# Fitting a nanobody to a helical site on an SCP2 domain

The site on this SCP2 domain-containing protein from Adineta ricciae posed a mixed chemical problem: a binder had to cover small nonpolar side chains while accommodating the charged ones around them. All structures and binding changes here came from a prediction model's assessment of each variant's interface, not from measurement.

Target: MPQEDLKAQVAFAEINKRAQAQPTLVKKVGAVIVFDITKGGNVQQSWTVDGKQGTIYEGKPKEGATAQVTITVDDDDFIQLATGQANAPALFAKGKLKVKGNVMLAQKLSTLFKEQSKL

Starting nanobody: QVQLVESGGGLVQAGGSLRLSCAASRRFFDYLNMAWFRQAPGKEREFVAKIEAKDGSTTYGDSVKGRFTISRDKGKNTVYLQMDSLKPEDTAVYYCAARLPPFGIDEVSDVAYWGQGTQVTVSS

The predicted pose of the binder on its target:
């Protein structure tokens, strides 16, 4: 059934494009992290950032991968995080970013959302 | 899906003015870095001007500084290119371009979304 795209879908497509240009970007995360993107409190779609294999894809973790962290966040909050208009600690403090699993590993997500030098 | 629709192109005499418009998808407008590029016959597509989503800051290509102004109207989800003191060398197809931050939008390879383009022809 066609629906309007989640903003997260556009953001992950652009992050994945950056990861293809810089193959180690995702591996710097070093952990398998799942994003559950919500609208109105209901999960609409998940994305997996596989920091061990260096891949990002739609859905739950594939063959042999187990999420070490699951992050639940609304689509509107996610786009603010991905575009640098909000940060993860601030969203977490406001209860807008819910983290299950190893919170310390979630801090490594900043490597995906920060501008990389192009000197 | 991000959609960009240009308008406002046409034929104008040297020294004249035109204003180009680019309407963007309402859902994404507030987050988009947006830019204008142009392509003259036989040349590569080149950067003209950009406006950044975060703070509205603007940057211009050297050949258009002082003559072109990029602006936006958030209420209309539209970016404008005001082109003054037009020269025959400004003749080109003008393309609206966009991408999400944090990366800039200074080169063709930076662009995630293109409009279809609008022709500007400046007669001598």
């Amino acid at each position: 059934m066609p629906q309007e795209d989640l903003k997260a879908q556009v953001a992950f497509a652009e992050i994945n494009k950056r990861a293809q240009a810089q193959p180690t970007l995702v591996k710097k995360v070093g952990a398998v992290i799942v994003f559950d993107i919500t609208k109105g409190g209901n999960v609409q779609q998940s994305w997996t950032v596989d920091g061990k294999q260096g891949t990002i894809y739609e859905g739950k973790p594939k063959e042999g991968a187990t999420a070490q962290v699951t992050i639940t966040v609304d689509d509107d909050d996610f786009i603010q995080l991905a575009t640098g208009q909000a940060n993860a600690p601030a969203l977490f403090a406001k209860g807008k970013l819910k983290v299950k699993g190893n919170v310390m590993l979630a801090q490594k997500l900043s490597t995906l959302f920060k501008e990389q030098s192009k000197l | 899906q991000v959609q960009l629709v240009e308008s406002g192109g046409g034929l104008v005499q040297a020294g004249g003015s035109l204003r180009l418009s680019c309407a963007a998808s309402r859902r994404f407008f507030d987050y988009l870095n947006m830019a204008w590029f142009r392509q003259a016959p036989g040349k590569e597509r080149e950067f003209v001007a950009k406006i950044e989503a975060k703070d509205g800051s603007t940057t211009y290509g050297d050949s258009v500084k002082g003559r072109f102004t990029i602006s936006r109207d958030k209420g209309k989800n539209t970016v404008y290119l005001q082109m003054d003191s037009l020269k025959p060398e400004d003749t080109a197809v003008y393309y609206c371009a966009a991408r999400l931050p944090p990366f800039g939008i200074d080169e063709v390879s930076d662009v995630a979304y293109w409009g279809q383009g609008t022709q500007v022809t400046v007669s001598s």

Numbering runs sequentially along each chain, without an antibody scheme. Every edit was to the nanobody, and each step was compared with the working design, the best so far.

## CDR3 and CDR1 at the charged rim

Step 1 changed Arg99 to Phe and Asp110 to Gly in CDR3. Arg99 had formed a salt bridge with target Glu14, near target Arg18; Asp110 had no stable contact. Predicted affinity decreased sharply, and no reliable pose emerged. Lost charge pairing or a loosened loop could have been responsible.

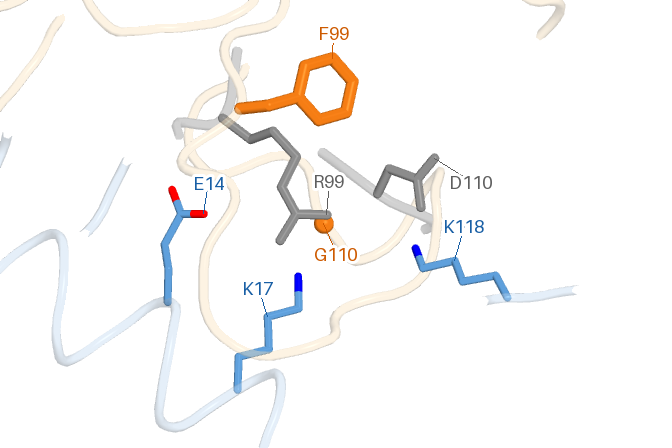
Arg99 to Phe and Asp110 to Gly on the earlier pose, with old side chains gray, new ones orange, and target Glu14, Lys17 and Lys118 blue. Each close-up shows one of several predicted models, with close polar atoms joined by dashes; the description keeps to bonds found in a majority of the models.

Step 2 changed Glu107 to Tyr, at a CDR3 position without lasting target contact. Predicted binding was essentially unchanged, and the edit was dropped. Tyrosine found no partner either, which probably explains the indifference.

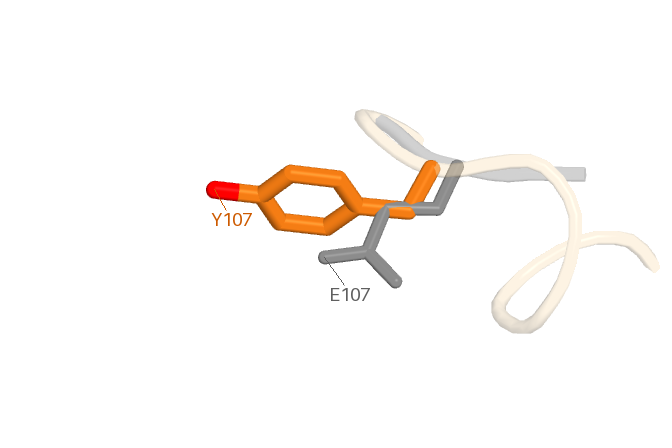
Glu107 to Tyr, with no target residue near enough to draw.

In CDR1, step 3 changed Arg27 to Trp. The arginine had hydrogen-bonded to the backbone of target Asp5, near target Lys39. The variant underperformed in silico and could not be placed confidently. A rigid ring may have been unable to reproduce that bond.

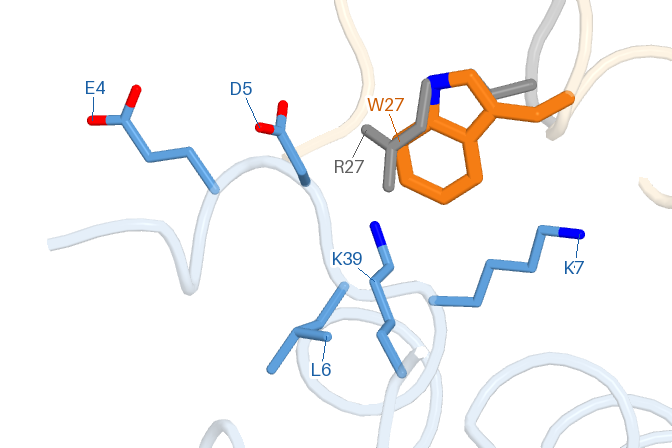
Arg27 to Trp beside target Asp5, Lys7 and Lys39.

## CDR3 along the Glu14 helix

Step 4 combined Leu100 to Asn with Phe103 to Tyr. Leu100 had nestled against target Val10, Ala11, Glu14 and Thr83, its backbone hydrogen-bonding to Glu14, while Phe103 lay against target Arg18. The modelled interface deteriorated greatly, leaving no dependable pose. Burying a polar amide was plausibly costly, though the edits were not separated.

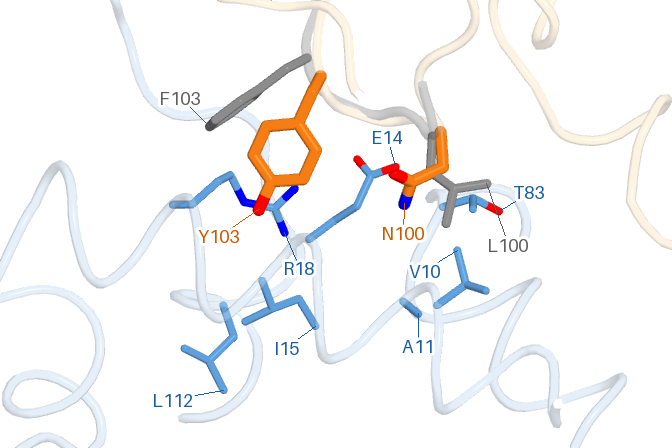
Leu100 to Asn and Phe103 to Tyr on the earlier pose, near target Val10, Ala11 and Arg18.

Step 5 paired Phe103 to Tyr with Tyr113 to Arg, altering rings that touched target Arg18 and Val10, respectively. This design was predicted to bind far worse, and its placement was uncertain. Either the added hydroxyl or the loss of a ring beside valine might have hurt.

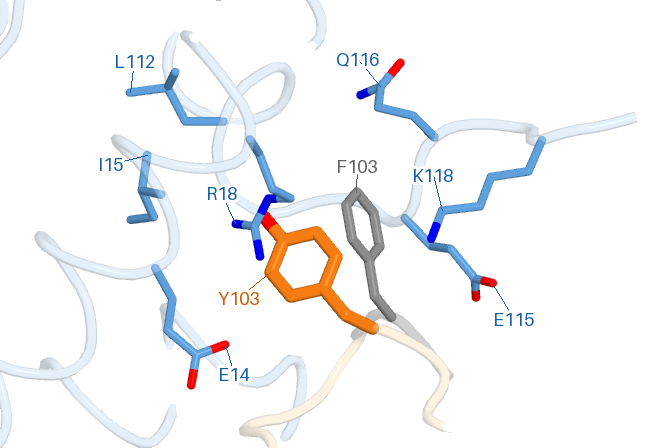
Phe103 to Tyr on the earlier pose, near target Glu14, Ile15 and Arg18.

Step 6 changed Val111 to Glu, where valine had only grazed target Lys17. Predicted affinity decreased. No trustworthy pose supported a new salt bridge; perhaps valine had helped shape the loop.

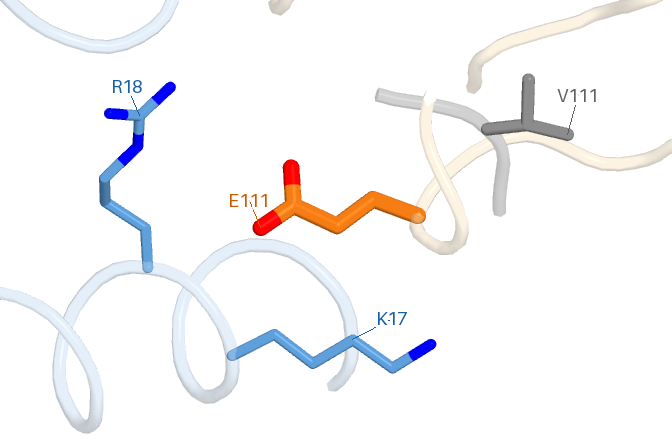
Val111 to Glu beside target Lys17 and Arg18.

Step 7 changed Leu100 to Met, within the patch around target Val10, Ala11 and Thr83. The variant was predicted to bind worse and lacked a convincing pose. Taken with the asparagine variant, this suggested that leucine's branched shape mattered along with its nonpolar character.

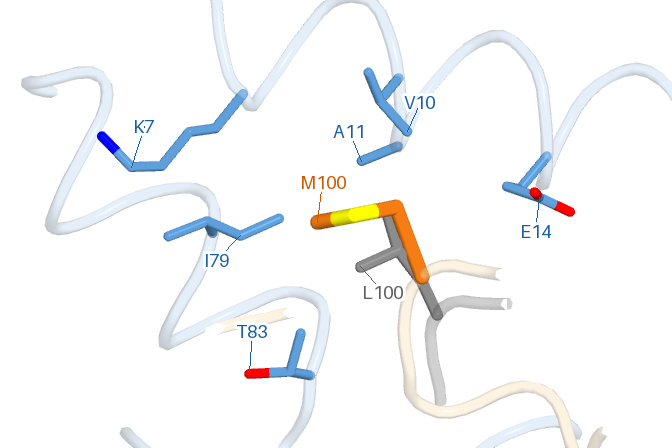
Leu100 to Met among target Val10, Ala11, Glu14 and Thr83.

Step 8 changed Arg99 to Lys and Val108 to Glu. Arg99 had paired with target Glu14, whereas Val108 had no regular partner. The modelled interface improved, and both edits entered the working design. Lys99 stayed near target Arg18 without keeping the salt bridge, and Glu108 made no persistent contact. Binder Tyr113 gained packing against target Glu14, binder Pro102 exchanged target Glu115 for Ser117, and binder Arg27 approached target Lys7. The loop may have settled more favorably, though neither edit could be credited alone.

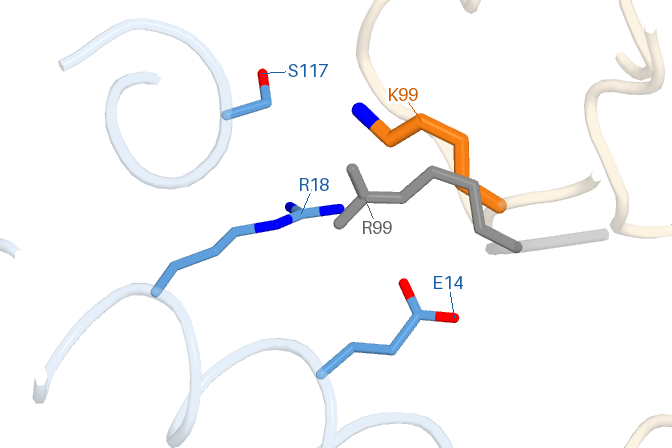
Arg99 to Lys near target Glu14, Arg18 and Ser117.

## The CDR1 aromatics and their CDR3 neighbors

Step 9 changed Phe28 to Tyr and Lys99 to Ala. Phe28 had rested on target Lys7 and Val10, and Lys99 sat near target Arg18. Predicted affinity fell steeply, with no well-defined pose. A hydroxyl may have suited the nonpolar contact poorly, or alanine may have left CDR3 unsupported.

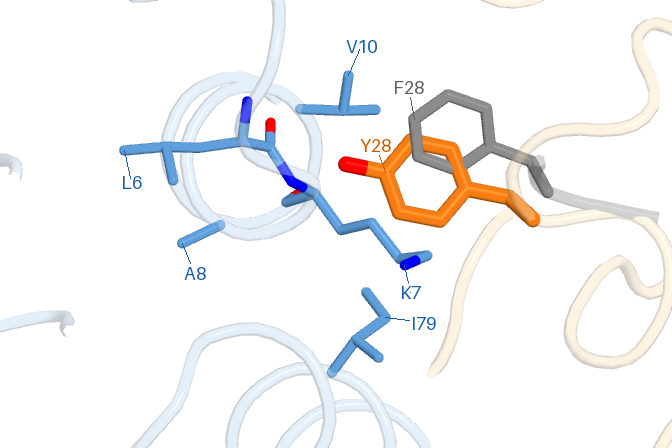
Phe28 to Tyr on the earlier pose, beside target Lys7, Val10 and Ile79.

Step 10 joined Phe28 to Gly with Tyr31 to Trp. Both original rings had touched target Lys7, and Tyr31 also met target Ile79 and Gln85. The pair underperformed badly in silico, and its contacts could not be trusted. Removing one ring and enlarging the other probably disturbed their fit.

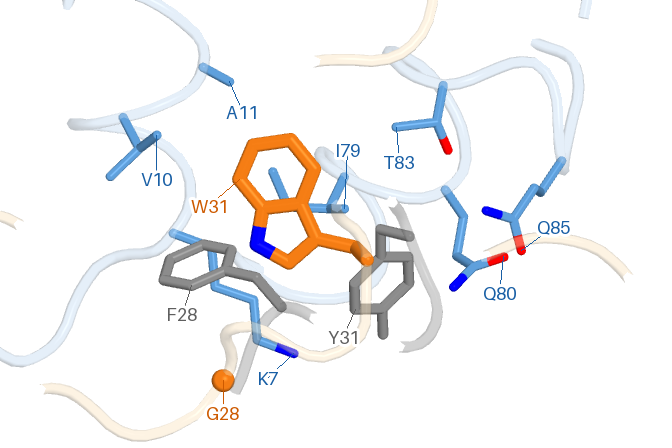
Tyr31 to Trp and Phe28 to Gly near target Lys7, Val10, Ile79 and Gln85.

In step 11, the edits were Tyr31 to Pro, at that same contact, and Pro101 to Phe, where proline had leaned on target Thr83. Much weaker binding was predicted, without a secure pose. Proline could have distorted CDR1, or phenylalanine could have crowded the interface.

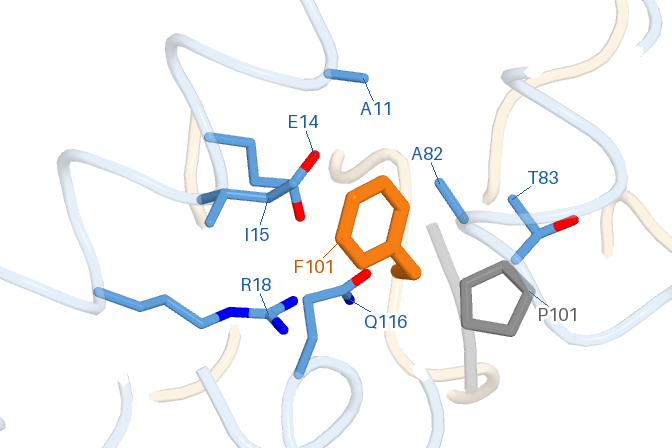
Pro101 to Phe near target Ala11, Ala82 and Thr83.

Step 12 changed Phe28 to Ser, beside target Lys7 and Val10, and Pro102 to Leu, where proline then touched target Gln116 and Ser117. The modelled interface worsened severely, and the nanobody's position was unresolved. Lost aromatic packing and lost loop rigidity were both plausible causes.

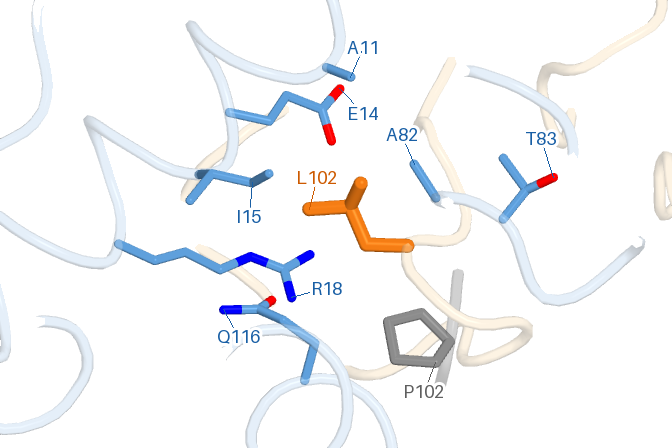
Pro102 to Leu near target Arg18, Thr83 and Gln116.

Step 13 changed Phe28 to Glu and Tyr113 to Asn. Phe28 had covered target Lys7 and Val10, while Tyr113 lay against target Glu14 and hydrogen-bonded to it. Computed affinity dropped heavily, with no credible pose. Any attraction between glutamate and the target lysine apparently could not replace two aromatic contacts.

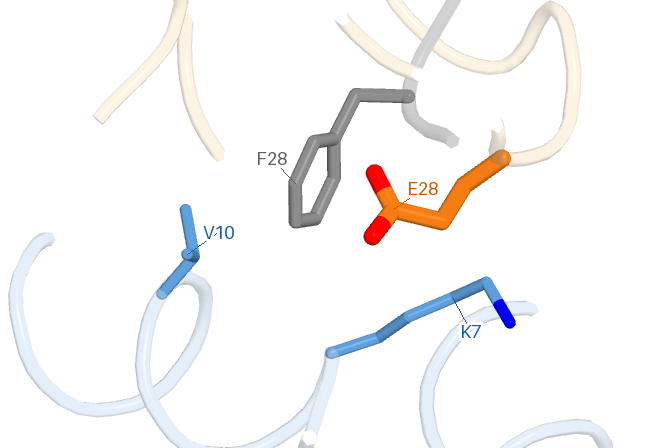
Phe28 to Glu on the earlier pose, beside target Lys7 and Val10.

## CDR3 between Thr83, Glu14 and the target's tail

Step 14 changed Pro101 to Gly, removing the ring that rested on target Thr83. Predicted affinity increased greatly, and the edit joined the working design. Gly101 only brushed target Ala82 and Thr83, but binder Tyr31 and Pro102 now both met Thr83, giving up target Lys7 and Ser117, respectively. Binder Arg27 also lost its proximity to the like-charged Lys7. Glycine's small size and flexibility probably let its neighbors close around the threonine.

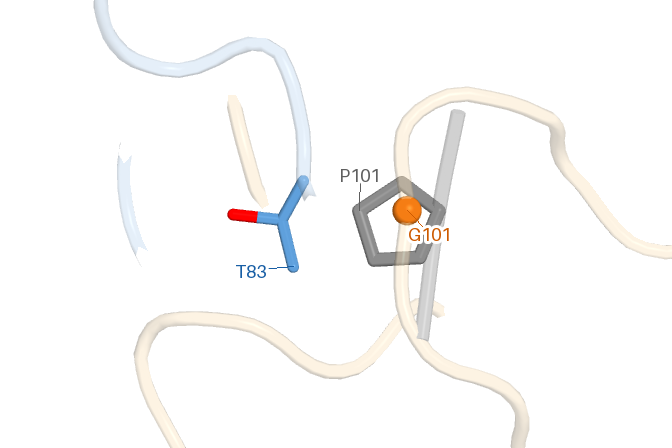
Pro101 to Gly beside target Thr83.

Step 15 changed Tyr113 to Asp, replacing a packing and hydrogen-bonding partner of target Glu14. The variant was predicted to bind far worse. Although binder Tyr31 regained target Lys7, Asp113 put a negative charge beside Glu14. Repulsion likely compounded the loss of tyrosine's contacts.

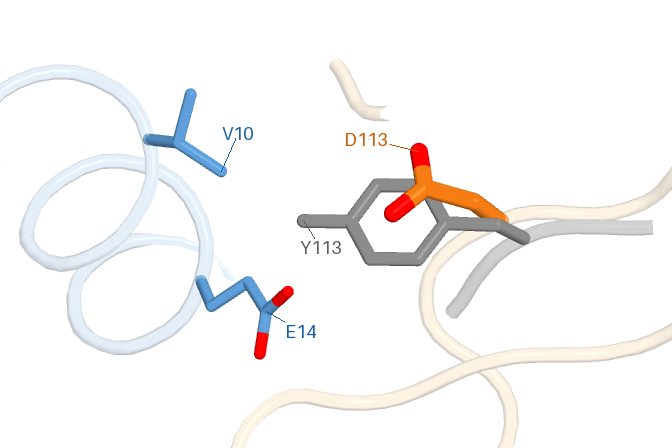
Tyr113 to Asp beside target Val10 and Glu14.

Step 16 combined Phe103 to Arg with Glu107 to Tyr. By then Phe103 lay against target Lys114, Glu115 and Gln116, while Glu107 still lacked a steady partner. The variant outperformed the working design in silico and replaced it. Arg103 reached target Leu119, binder Pro102 regained target Ser117, and Tyr107 remained unengaged. Packing along the tail may have outweighed Arg103's proximity to target Arg18. The neutral step 2 pointed toward arginine as the contributor, although that test used an earlier background.

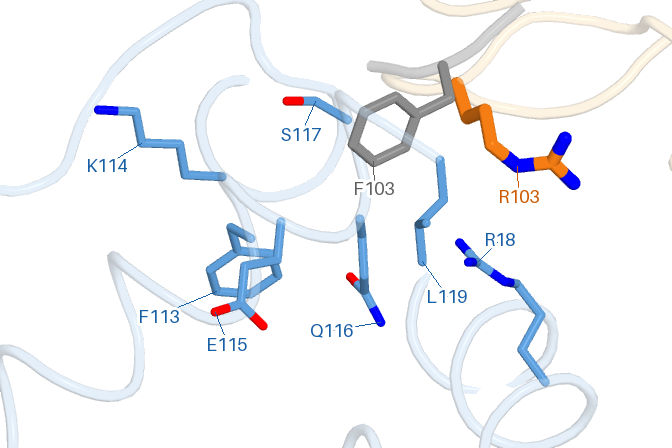
Phe103 to Arg near target Arg18, Glu115, Ser117 and Leu119.

## The whole interface

The best design carried Arg99 to Lys, Pro101 to Gly, Phe103 to Arg, Glu107 to Tyr and Val108 to Glu. It was predicted to bind far better than the start, with a confidently modelled interface.

Final nanobody: QVQLVESGGGLVQAGGSLRLSCAASRRFFDYLNMAWFRQAPGKEREFVAKIEAKDGSTTYGDSVKGRFTISRDKGKNTVYLQMDSLKPEDTAVYYCAAKLGPRGIDYESDVAYWGQGTQVTVSS

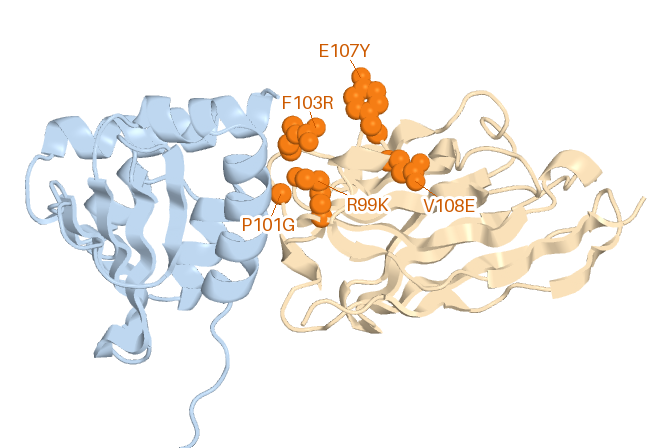
The final complex, with the target pale blue, the binder pale orange and the changed side chains as orange spheres.

The predictions favored a binder with branched, nonpolar Leu100 over target Val10, Ala11 and Thr83, and with Tyr113 offering target Glu14 a ring and a hydrogen bond. In CDR1, they favored Arg27 at the backbone of target Asp5, Phe28 against target Lys7 and Val10, and Tyr31 against target Ile79 and Thr83, although those rings were only edited in pairs of changes. In CDR3, they favored small, flexible Gly101 beside Pro102 and, more tentatively, long basic side chains at 99 and 103.

Single edits argued against tryptophan at binder position 27, methionine at 100, and acidic residues at 111 or 113. Overall, the predictions appeared to favor close packing over simple charge matching.